# Editing an antibody against a fungal nuclear transport factor 2

A phenylalanine juts from a helix of nuclear transport factor 2 from Glarea lozoyensis, offering a broad, greasy ring for an antibody to settle against. Around it lie more helical surface and a short loop between two strands. That site was the subject of this series of edits to an antibody Fv. The structures and binding effects described here all came from computation, and none was measured.

Target sequence: MATHDYAELARQFTQAYYEFLNGDVYKLAGVYRDNSMLTFESDSFLGASSIVEHYNKQKVEGKVVVPATQDAQPSNDQGGVIVLVTGLIEIHTPDEVQSFKFSQVFQLLQDAQGFFVFNDVFKLVYG

Starting Fv: VH: QVQLVQSGGGVVQPGRSLKLSCLASGYTSDDYWMNWVKQRPGRGLEWIGRINPDNGEKHYNQDFKDRFTISRDKSKNTLYLQMNSLRPEDTAVYYCARSNGEGMSDWGQGTLVTVSS VL: DIQMTQSPSTLSASVGDRVTITCKASENIAIFLSWYQQKPGKAPKLLIYGIIFSHTGVPSRFSGSGSGTDFTLTISSLQPDDFATYYCGQNFGETFTFGQGTKVEVK

Backbone model:
């Protein structure tokens, strides 16, 4: 409880998160709760089931979400952690690879089952 | 300081039932689960299941779900393990443990159950 | 169900040795791995949680590492008090699973 290893926690969490996102997306249900909220390109989704179903609908053959950078800091004085990830979404087709920049913010909180994503904000970055 | 004091063990014949108790004190208002863990003599730890004491939600190891029931008396701050149709392989020390997202940080002293004719 | 496999089952070591115990999960359990120490006749004690974080009061010679499915507990310089059995545990989802344990005994 007294440790402030938020940067390492965030690194370990994001590594697992994107592995699930690029693989068996239904495992992400374990990192959300009924009160978690996703804002994805201005559309809002509430609760683990809705969020995971949305990410499942976002899967496209050849699509890989590639995190590149990550920073973290405390989000409150109760052990919450805010994490900013930037990276690329790559879509591989036989003819080409399309690449899109994204940013994603997580607010991690802790309950009796462990750390979970309370807020998730995902946005493509243009320009 | 969280303290878990266990009781209710003993020697019992096969086929009978036994109810173990775990009295909790000194805990904070943080969310937590209460767990039961089995350890046969000379063997490793085996998780039986857990209960969320606030909403009563339960999770079980499938190997125990048919014969063992976890419950709580919220007014007495006491956790129970009801063990039915006991078998010789149920001879073990049984621990209660309090867990949060970090894991099982607080443990009772253990209760010995001996199933013998 | 997620299985946790520890190795070795038994390890002989001397005071001052660097001891390494491994734990492998049958599937990715994210950060939900903990390590426990148990001495004969005593309840287990939590050592490490979230793969790398020390529980309060745990000596700094104990450290955790790994990711996803492969995890390691390291004791940098074994002390007389460290002869015990060690268990990993996973808490991903609705179940909890212990490894089978690793006994660290006097060489």
């Amino acid at each position: 409880m007294a440790t402030h290893d938020y940067a390492e926690l965030a690194r370990q969490f994001t590594q697992a998160y994107y592995e699930f996102l690029n693989g068996d997306v239904y495992k992400l249900a374990g990192v959300y709760r009924d009160n978690s909220m996703l804002t994805f390109e201005s559309d809002s989704f509430l609760g683990a089931s809705s969020i995971v179903e949305h990410y499942n609908k976002q899967k496209v053959e050849g699509k890989v979400v590639v995190p590149a950078t990550q920073d973290a800091q405390p989000s409150n004085d109760q052990g919450g952690v805010i994490v900013l990830v930037t990276g690329l979404i790559e879509i591989h087709t036989p003819d080409e690879v399309q690449s899109f920049k994204f940013s994603q913010v997580f607010q991690l909180l802790q309950d009796a089952q462990g750390f979970f994503v309370f807020n998730d904000v995902f946005k493509l970055v243009y320009g | 300081q969280v303290q878990l004091v266990q009781s209710g063990g003993g020697v019992v014949q096969p086929g009978r039932s036994l109810k173990l108790s775990c009295l909790a004190s000194g805990y904070t208002s943080d969310d937590y689960w209460m767990n039961w863990v089995k350890q046969r003599p000379g063997r490793g730890l085996e998780w039986i299941g857990r209960i969320n004491p606030d909403n009563g939600e339960k999770h079980y190891n499938q190997d125990f779900k048919d014969r063992f029931t976890i419950s709580r008396d919220k007014s007495k701050n006491t956790l129970y393990l009801q063990m039915n149709s006991l078998r010789p392989e149920d001879t073990a020390v049984y621990y209660c443990a309090r867990s949060n997202g970090e894991g099982m940080s607080d443990w009772g002293q253990g209760t010995l159950v001996t199933v013998s004719s | 169900d997620i299985q946790m496999t520890q190795s070795p089952s038994t390890l002989s070591a001397s005071v001052g040795d660097r001891v390494t115990i491994t734990c492998k999960a049958s599937e990715n359990i994210a950060i939900f791995l903990s390590w426990y120490q148990q001495k004969p006749g005593k309840a287990p004690k939590l050592l490490i949680y979230g793969i790398i974080f020390s529980h309060t009061g745990v000596p700094s010679r104990f450290s955790g590492s790994g990711s996803g499915t492969d995890f390691t507990l390291t004791i940098s310089s074994l002390q007389p008090d460290d002869f015990a059995t060690y268990y990993c545990g996973q808490n991903f989802g609705e179940t909890f699973t212990f490894g089978q344990g690793t006994k660290v005994e006097v060489k």

Binder residues carry H: for the heavy chain or L: for the light chain, and residues without a prefix belong to the target. Numbering runs sequentially along each chain and follows no antibody scheme.

In the starting model, the light chain covered the helices. L:N28, L:A30 and L:F92 gathered around that phenylalanine, F20, while L:E27 formed a salt bridge with K27 and L:I31 lay against L9, Q12 and F115. The heavy chain met the loop running from D111 to G114, mainly at A112. In each trial, a script made one edit to the best design so far, called the parent.

## Trial 1: H:N100V

With H:N100V engineered into the binder, the target was predicted to find it a looser partner. H:N100, in CDR-H3, only grazed A112, and valine did the same, so the contacts did not explain the decline. A side chain that branches close to the backbone may have suited the shape of this CDR less well. The starting design remained the parent.

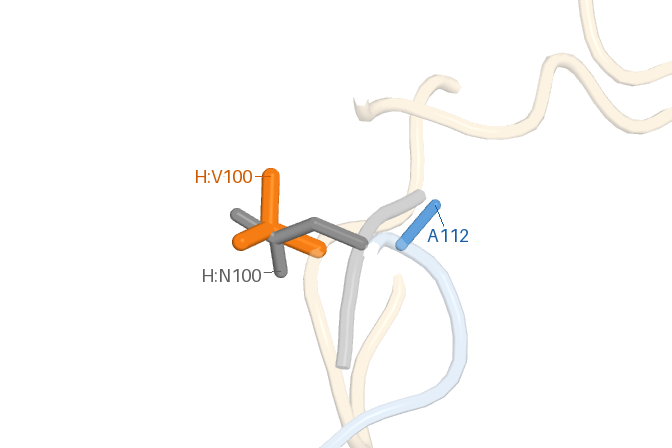
H:N100V beside A112, with the old side chain in gray, the new one in orange and the target in blue. Only one of the repeated predictions is pictured each time, with dashes for its possible hydrogen bonds; the description keeps to bonds found in a majority of the models.

## Trial 2: H:D31G

Binding-wise, the H:D31G variant was predicted to be severely impaired. The aspartate in CDR-H1 had rested against A112, and with glycine in its place the complex could not be modelled reliably. Glycine both removes a side chain and loosens the backbone, and either could have mattered. The aspartate stayed.

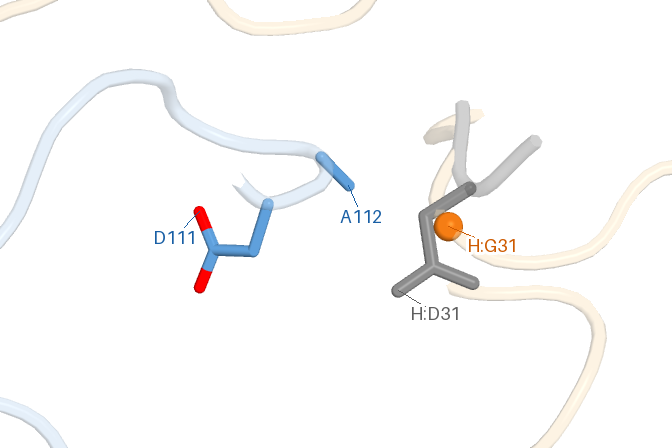
H:D31G with target residues D111 and A112.

## Trial 3: H:Y32I

I'd call H:Y32I neutral for predicted binding. The tyrosine, next along CDR-H1, made only glancing contact with A112, as did the isoleucine. Neither the aromatic ring nor its hydroxyl appeared essential here, but the swap brought no clear gain and was not carried forward.

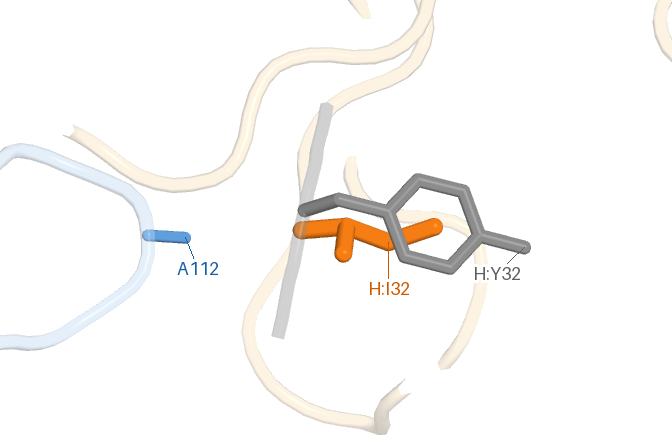
H:Y32I near target residue A112.

## Trial 4: H:Y32L

H:Y32L sharply weakened predicted binding. Tyrosine's faint touch on A112 gave way to a model with no dependable binding position at all. Leucine and isoleucine are isomers that differ in where they branch, so size and greasiness could not account for their different fates. Local shape might, though the contacts offered no answer. The parent kept its tyrosine.

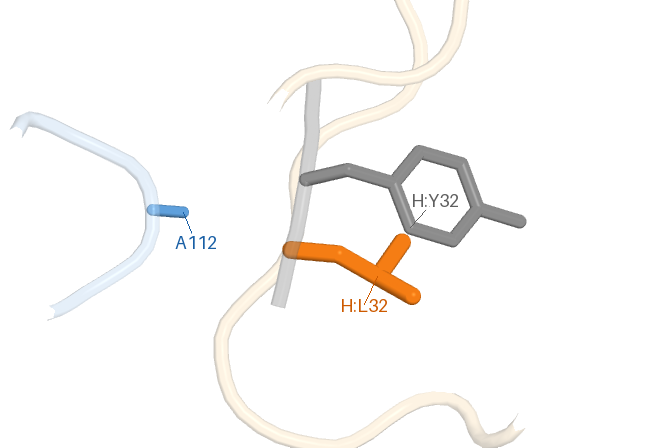
H:Y32L near target residue A112.

## Trial 5: L:F53H

Given L:F53H, the binder was expected to hold the target more loosely. L:F53, in CDR-L2, lay against D5 and L9 on the helix near the target's N-terminus. Histidine kept the contact with D5 but lost L9. A more polar ring was plausibly a poorer match for a surface with leucine in it, even with an aspartate close by. The edit was dropped.

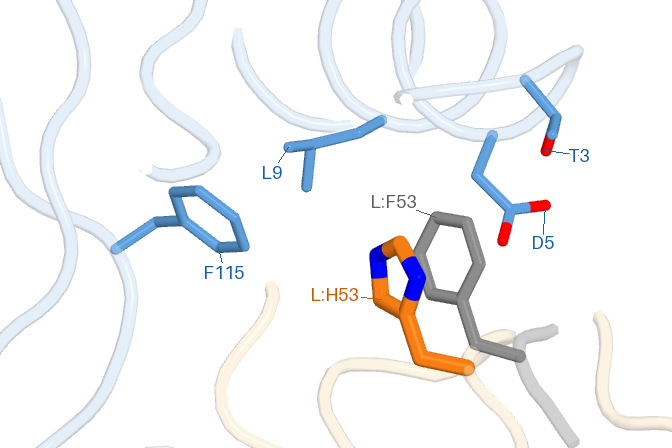
L:F53H among target residues T3, D5, L9 and F115.

## Trial 6: L:F53L

In predicted binding, the L:F53L variant was improved. Where phenylalanine had touched D5 and L9, leucine nestled against M1, D5 and F115. Both histidine and leucine had given up L9, but only leucine found other nonpolar partners. This suggested that the position rewarded a hydrophobic side chain shaped to reach the methionine and the target's phenylalanine. The variant became the new parent.

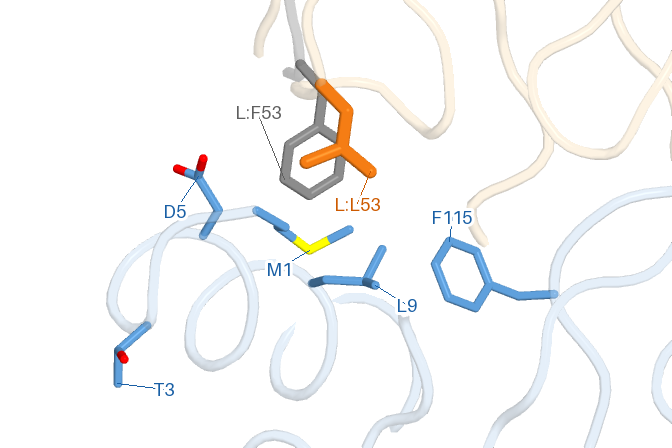
L:F53L among target residues M1, T3, D5, L9 and F115.

## Trial 7: H:G101V

I'd call H:G101V a heavy loser for predicted binding. In the current parent, this CDR-H3 glycine made a backbone-to-backbone hydrogen bond with D111, having paired with A112 in the starting model. Valine lost that bond and leaned on Q110 instead. Across the interface, the backbone hydrogen bond from L:G93 to Q113 also disappeared.

Glycine lets two backbones approach closely, and the added bulk probably disturbed how the target loop sat between the antibody chains. The glycine was retained.

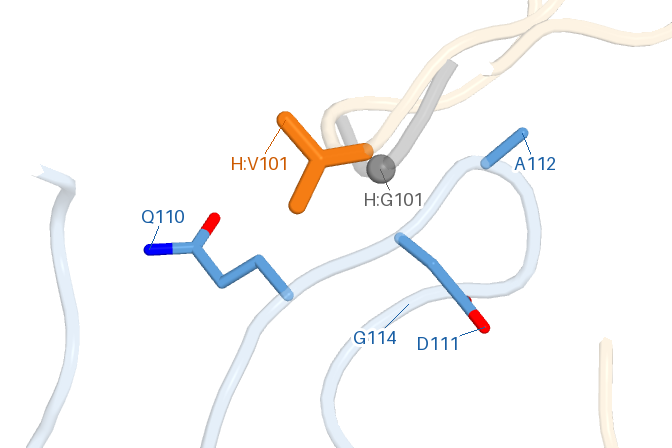
H:G101V with target residues Q110, D111, A112 and G114.

## Trial 8: L:Y49I

L:Y49I greatly weakened computed binding. This framework tyrosine, just ahead of CDR-L2, merely brushed Q110, yet the isoleucine variant yielded no trustworthy arrangement of the complex. So light a contact could hardly explain the result. Tyrosines at this spot often support neighboring CDRs, and this one may have done so too. It stayed in place.

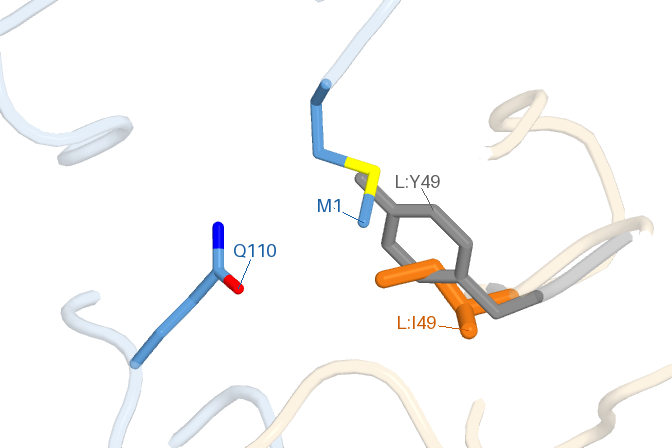
L:Y49I with target residues M1 and Q110.

## Trial 9: H:D31W

With H:D31W built in, the target was predicted to find the antibody a far looser partner. Aspartate had sat against A112, whereas tryptophan left the binder's placement uncertain, just as glycine had. Since both the smallest and the largest residue fared badly, the position seemed to need something of aspartate's modest size or its charge. The trials could not separate the two, and the parent was unchanged.

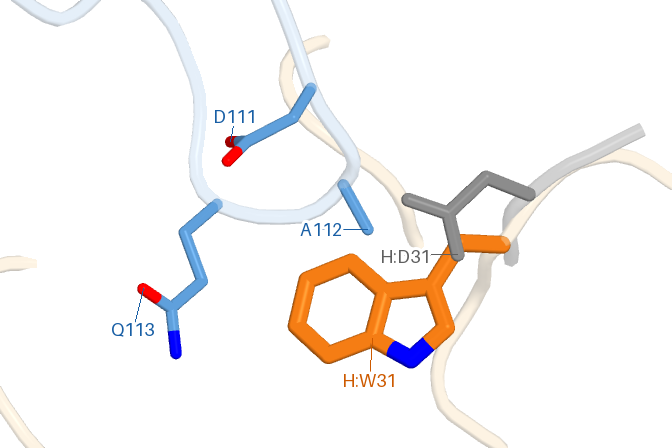
H:D31W with target residues D111, A112 and Q113.

## Trial 10: H:W33F

As for binding, the H:W33F variant was computed to be about level with the parent. Tryptophan in CDR-H1 covered A112 and Q113, and phenylalanine covered the same residues, although L:L53 lost touch with M1 elsewhere. A smaller aromatic face was apparently enough for this part of the loop. With no clear advantage to the edit, tryptophan stayed.

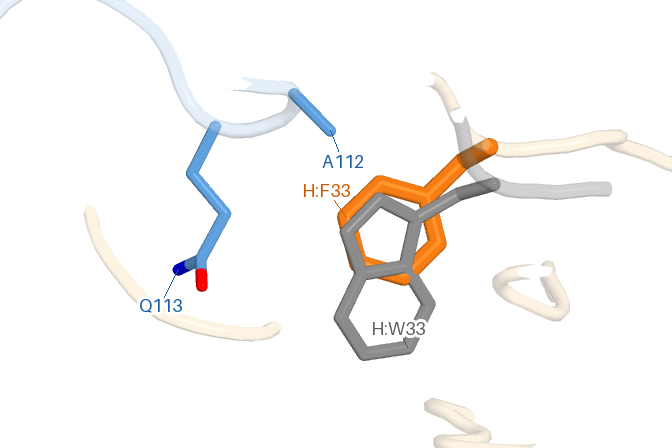
H:W33F against target residues A112 and Q113.

## Trial 11: L:N28T

I'd call L:N28T a loser for modelled binding. The CDR-L1 asparagine hydrogen-bonded to E19 and rested on F20, and threonine did both as well. The contacts therefore left the loss unexplained. Asparagine's longer, flat amide may have met the glutamate at a better angle than threonine's hydroxyl could. The edit was set aside.

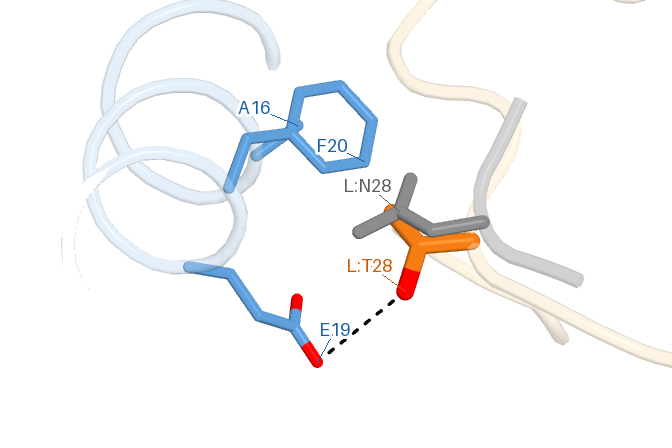
L:N28T with target residues A16, E19 and F20.

## Trial 12: L:G93L

L:G93L strengthened predicted binding. The CDR-L3 glycine had made a backbone hydrogen bond to Q113, and leucine exchanged it for light touches on K27, A29, G30 and Q113. Those contacts were too faint to explain the gain with any certainty. Leucine may have covered some open helical surface, or made its own CDR less floppy. Unlike H:G101, this glycine could be replaced, and the variant became the parent, carrying L:F53L with it.

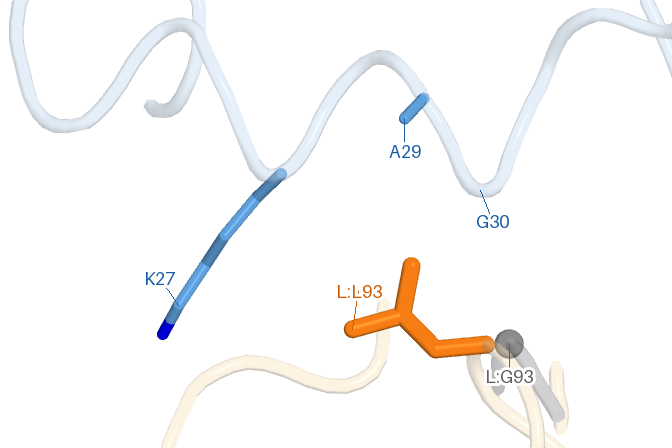
L:G93L with target residues K27, A29 and G30.

## Trial 13: L:F32Y

Once L:F32Y was added, the target was expected to find the binder a tighter partner. In the parent, this CDR-L1 phenylalanine lay against V31, G114 and F115. Tyrosine's defining contact was instead a hydrogen bond to the backbone of F115, where the target loop returns to a strand.

The two side chains differ only by a hydroxyl, so the likeliest reading was that this group had found a backbone partner within reach of the ring. The edit joined the other two in the new parent.

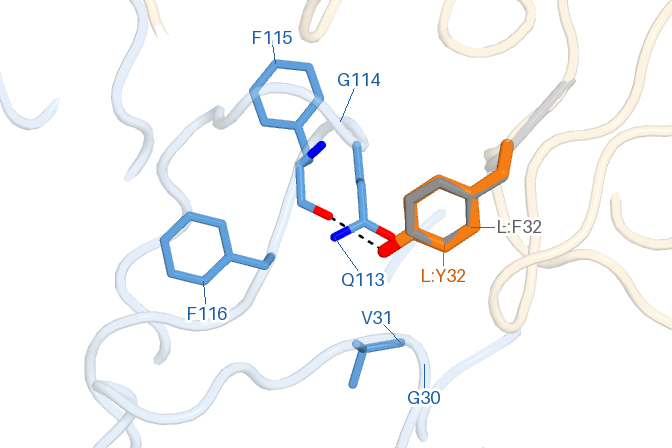
L:F32Y among target residues G30, V31, Q113, G114, F115 and F116.

## Trial 14: H:S99A

Binding-wise, the H:S99A variant was predicted to be essentially unchanged. Serine, at the start of CDR-H3, only skimmed A112, and so did alanine. The nearby backbone bond between H:G101 and D111 was lost without an evident cost, which hinted that the damage from H:G101V had involved more than that bond alone. The parent kept its serine.

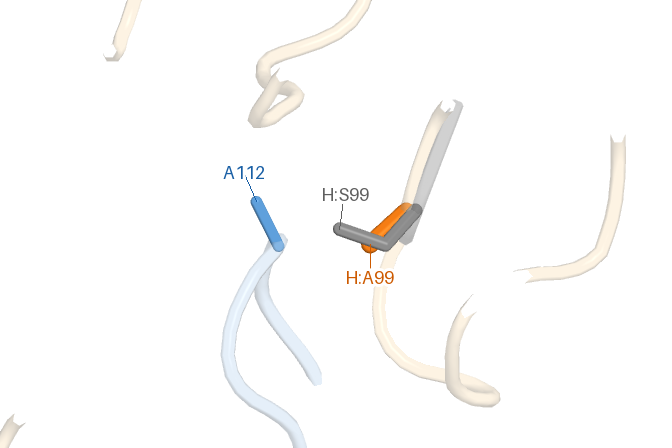
H:S99A near target residue A112.

## Trial 15: L:I51W

I'd call L:I51W a loser for predicted binding. Isoleucine in CDR-L2 rested on Q12, and tryptophan spread across both E8 and Q12. The surroundings shifted too: L:I52 picked up D5, and Q12 gained a hydrogen bond with the backbone of L:A30 while losing one with the backbone of L:G66.

The large ring may have forced a less favorable fit along this polar stretch of helix, despite touching more of it. The edit was not kept.

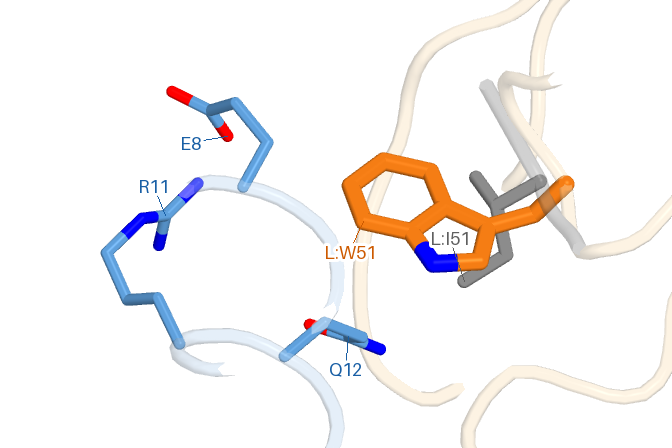
L:I51W with target residues E8, R11 and Q12.

## The final design

The best design was the parent that emerged from trial 13, carrying L:F53L, L:G93L and L:F32Y on the light chain alongside the original heavy chain. It was predicted to bind far better than the starting Fv, and its interface was modelled with confidence. In that model, L:L93 lay against K27, and L:N91 hydrogen-bonded to the backbone of Q113.

Final Fv: VH: QVQLVQSGGGVVQPGRSLKLSCLASGYTSDDYWMNWVKQRPGRGLEWIGRINPDNGEKHYNQDFKDRFTISRDKSKNTLYLQMNSLRPEDTAVYYCARSNGEGMSDWGQGTLVTVSS VL: DIQMTQSPSTLSASVGDRVTITCKASENIAIYLSWYQQKPGKAPKLLIYGIILSHTGVPSRFSGSGSGTDFTLTISSLQPDDFATYYCGQNFLETFTFGQGTKVEVK

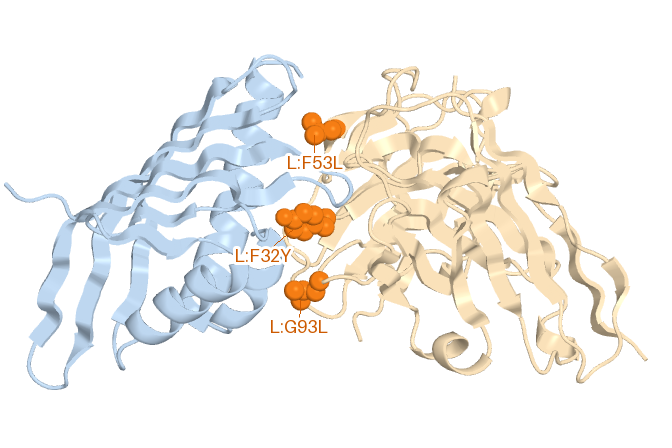
The whole final complex, with the target in pale blue, the binder in pale orange and the side chains that differ from the start as orange spheres.

## What this target wants from a binder

On the helices and around F115, the predictions favored well-fitted nonpolar side chains next to specific polar contacts. Leucine suited L:53, against M1, D5 and F115, and also L:93, beside K27. Tyrosine at L:32 reached the F115 backbone, and asparagine was preferred at L:28, facing E19 and F20. L:I31 on L9, F13 and F115, L:F92 on F20 and the L:E27 salt bridge to K27 also carried the modelled interface, though none was tested by an edit.

At the loop around A112, the predictions favored leaving things much as they were: aspartate at H:31, an aromatic ring at H:33 and glycine at H:101. They argued against bulk at H:101 or L:51, either extreme of size at H:31, histidine at L:53 and threonine at L:28. They also urged caution with residues that hardly met the target, since valine at H:100, leucine at H:32 and isoleucine at L:49 all lowered predicted binding.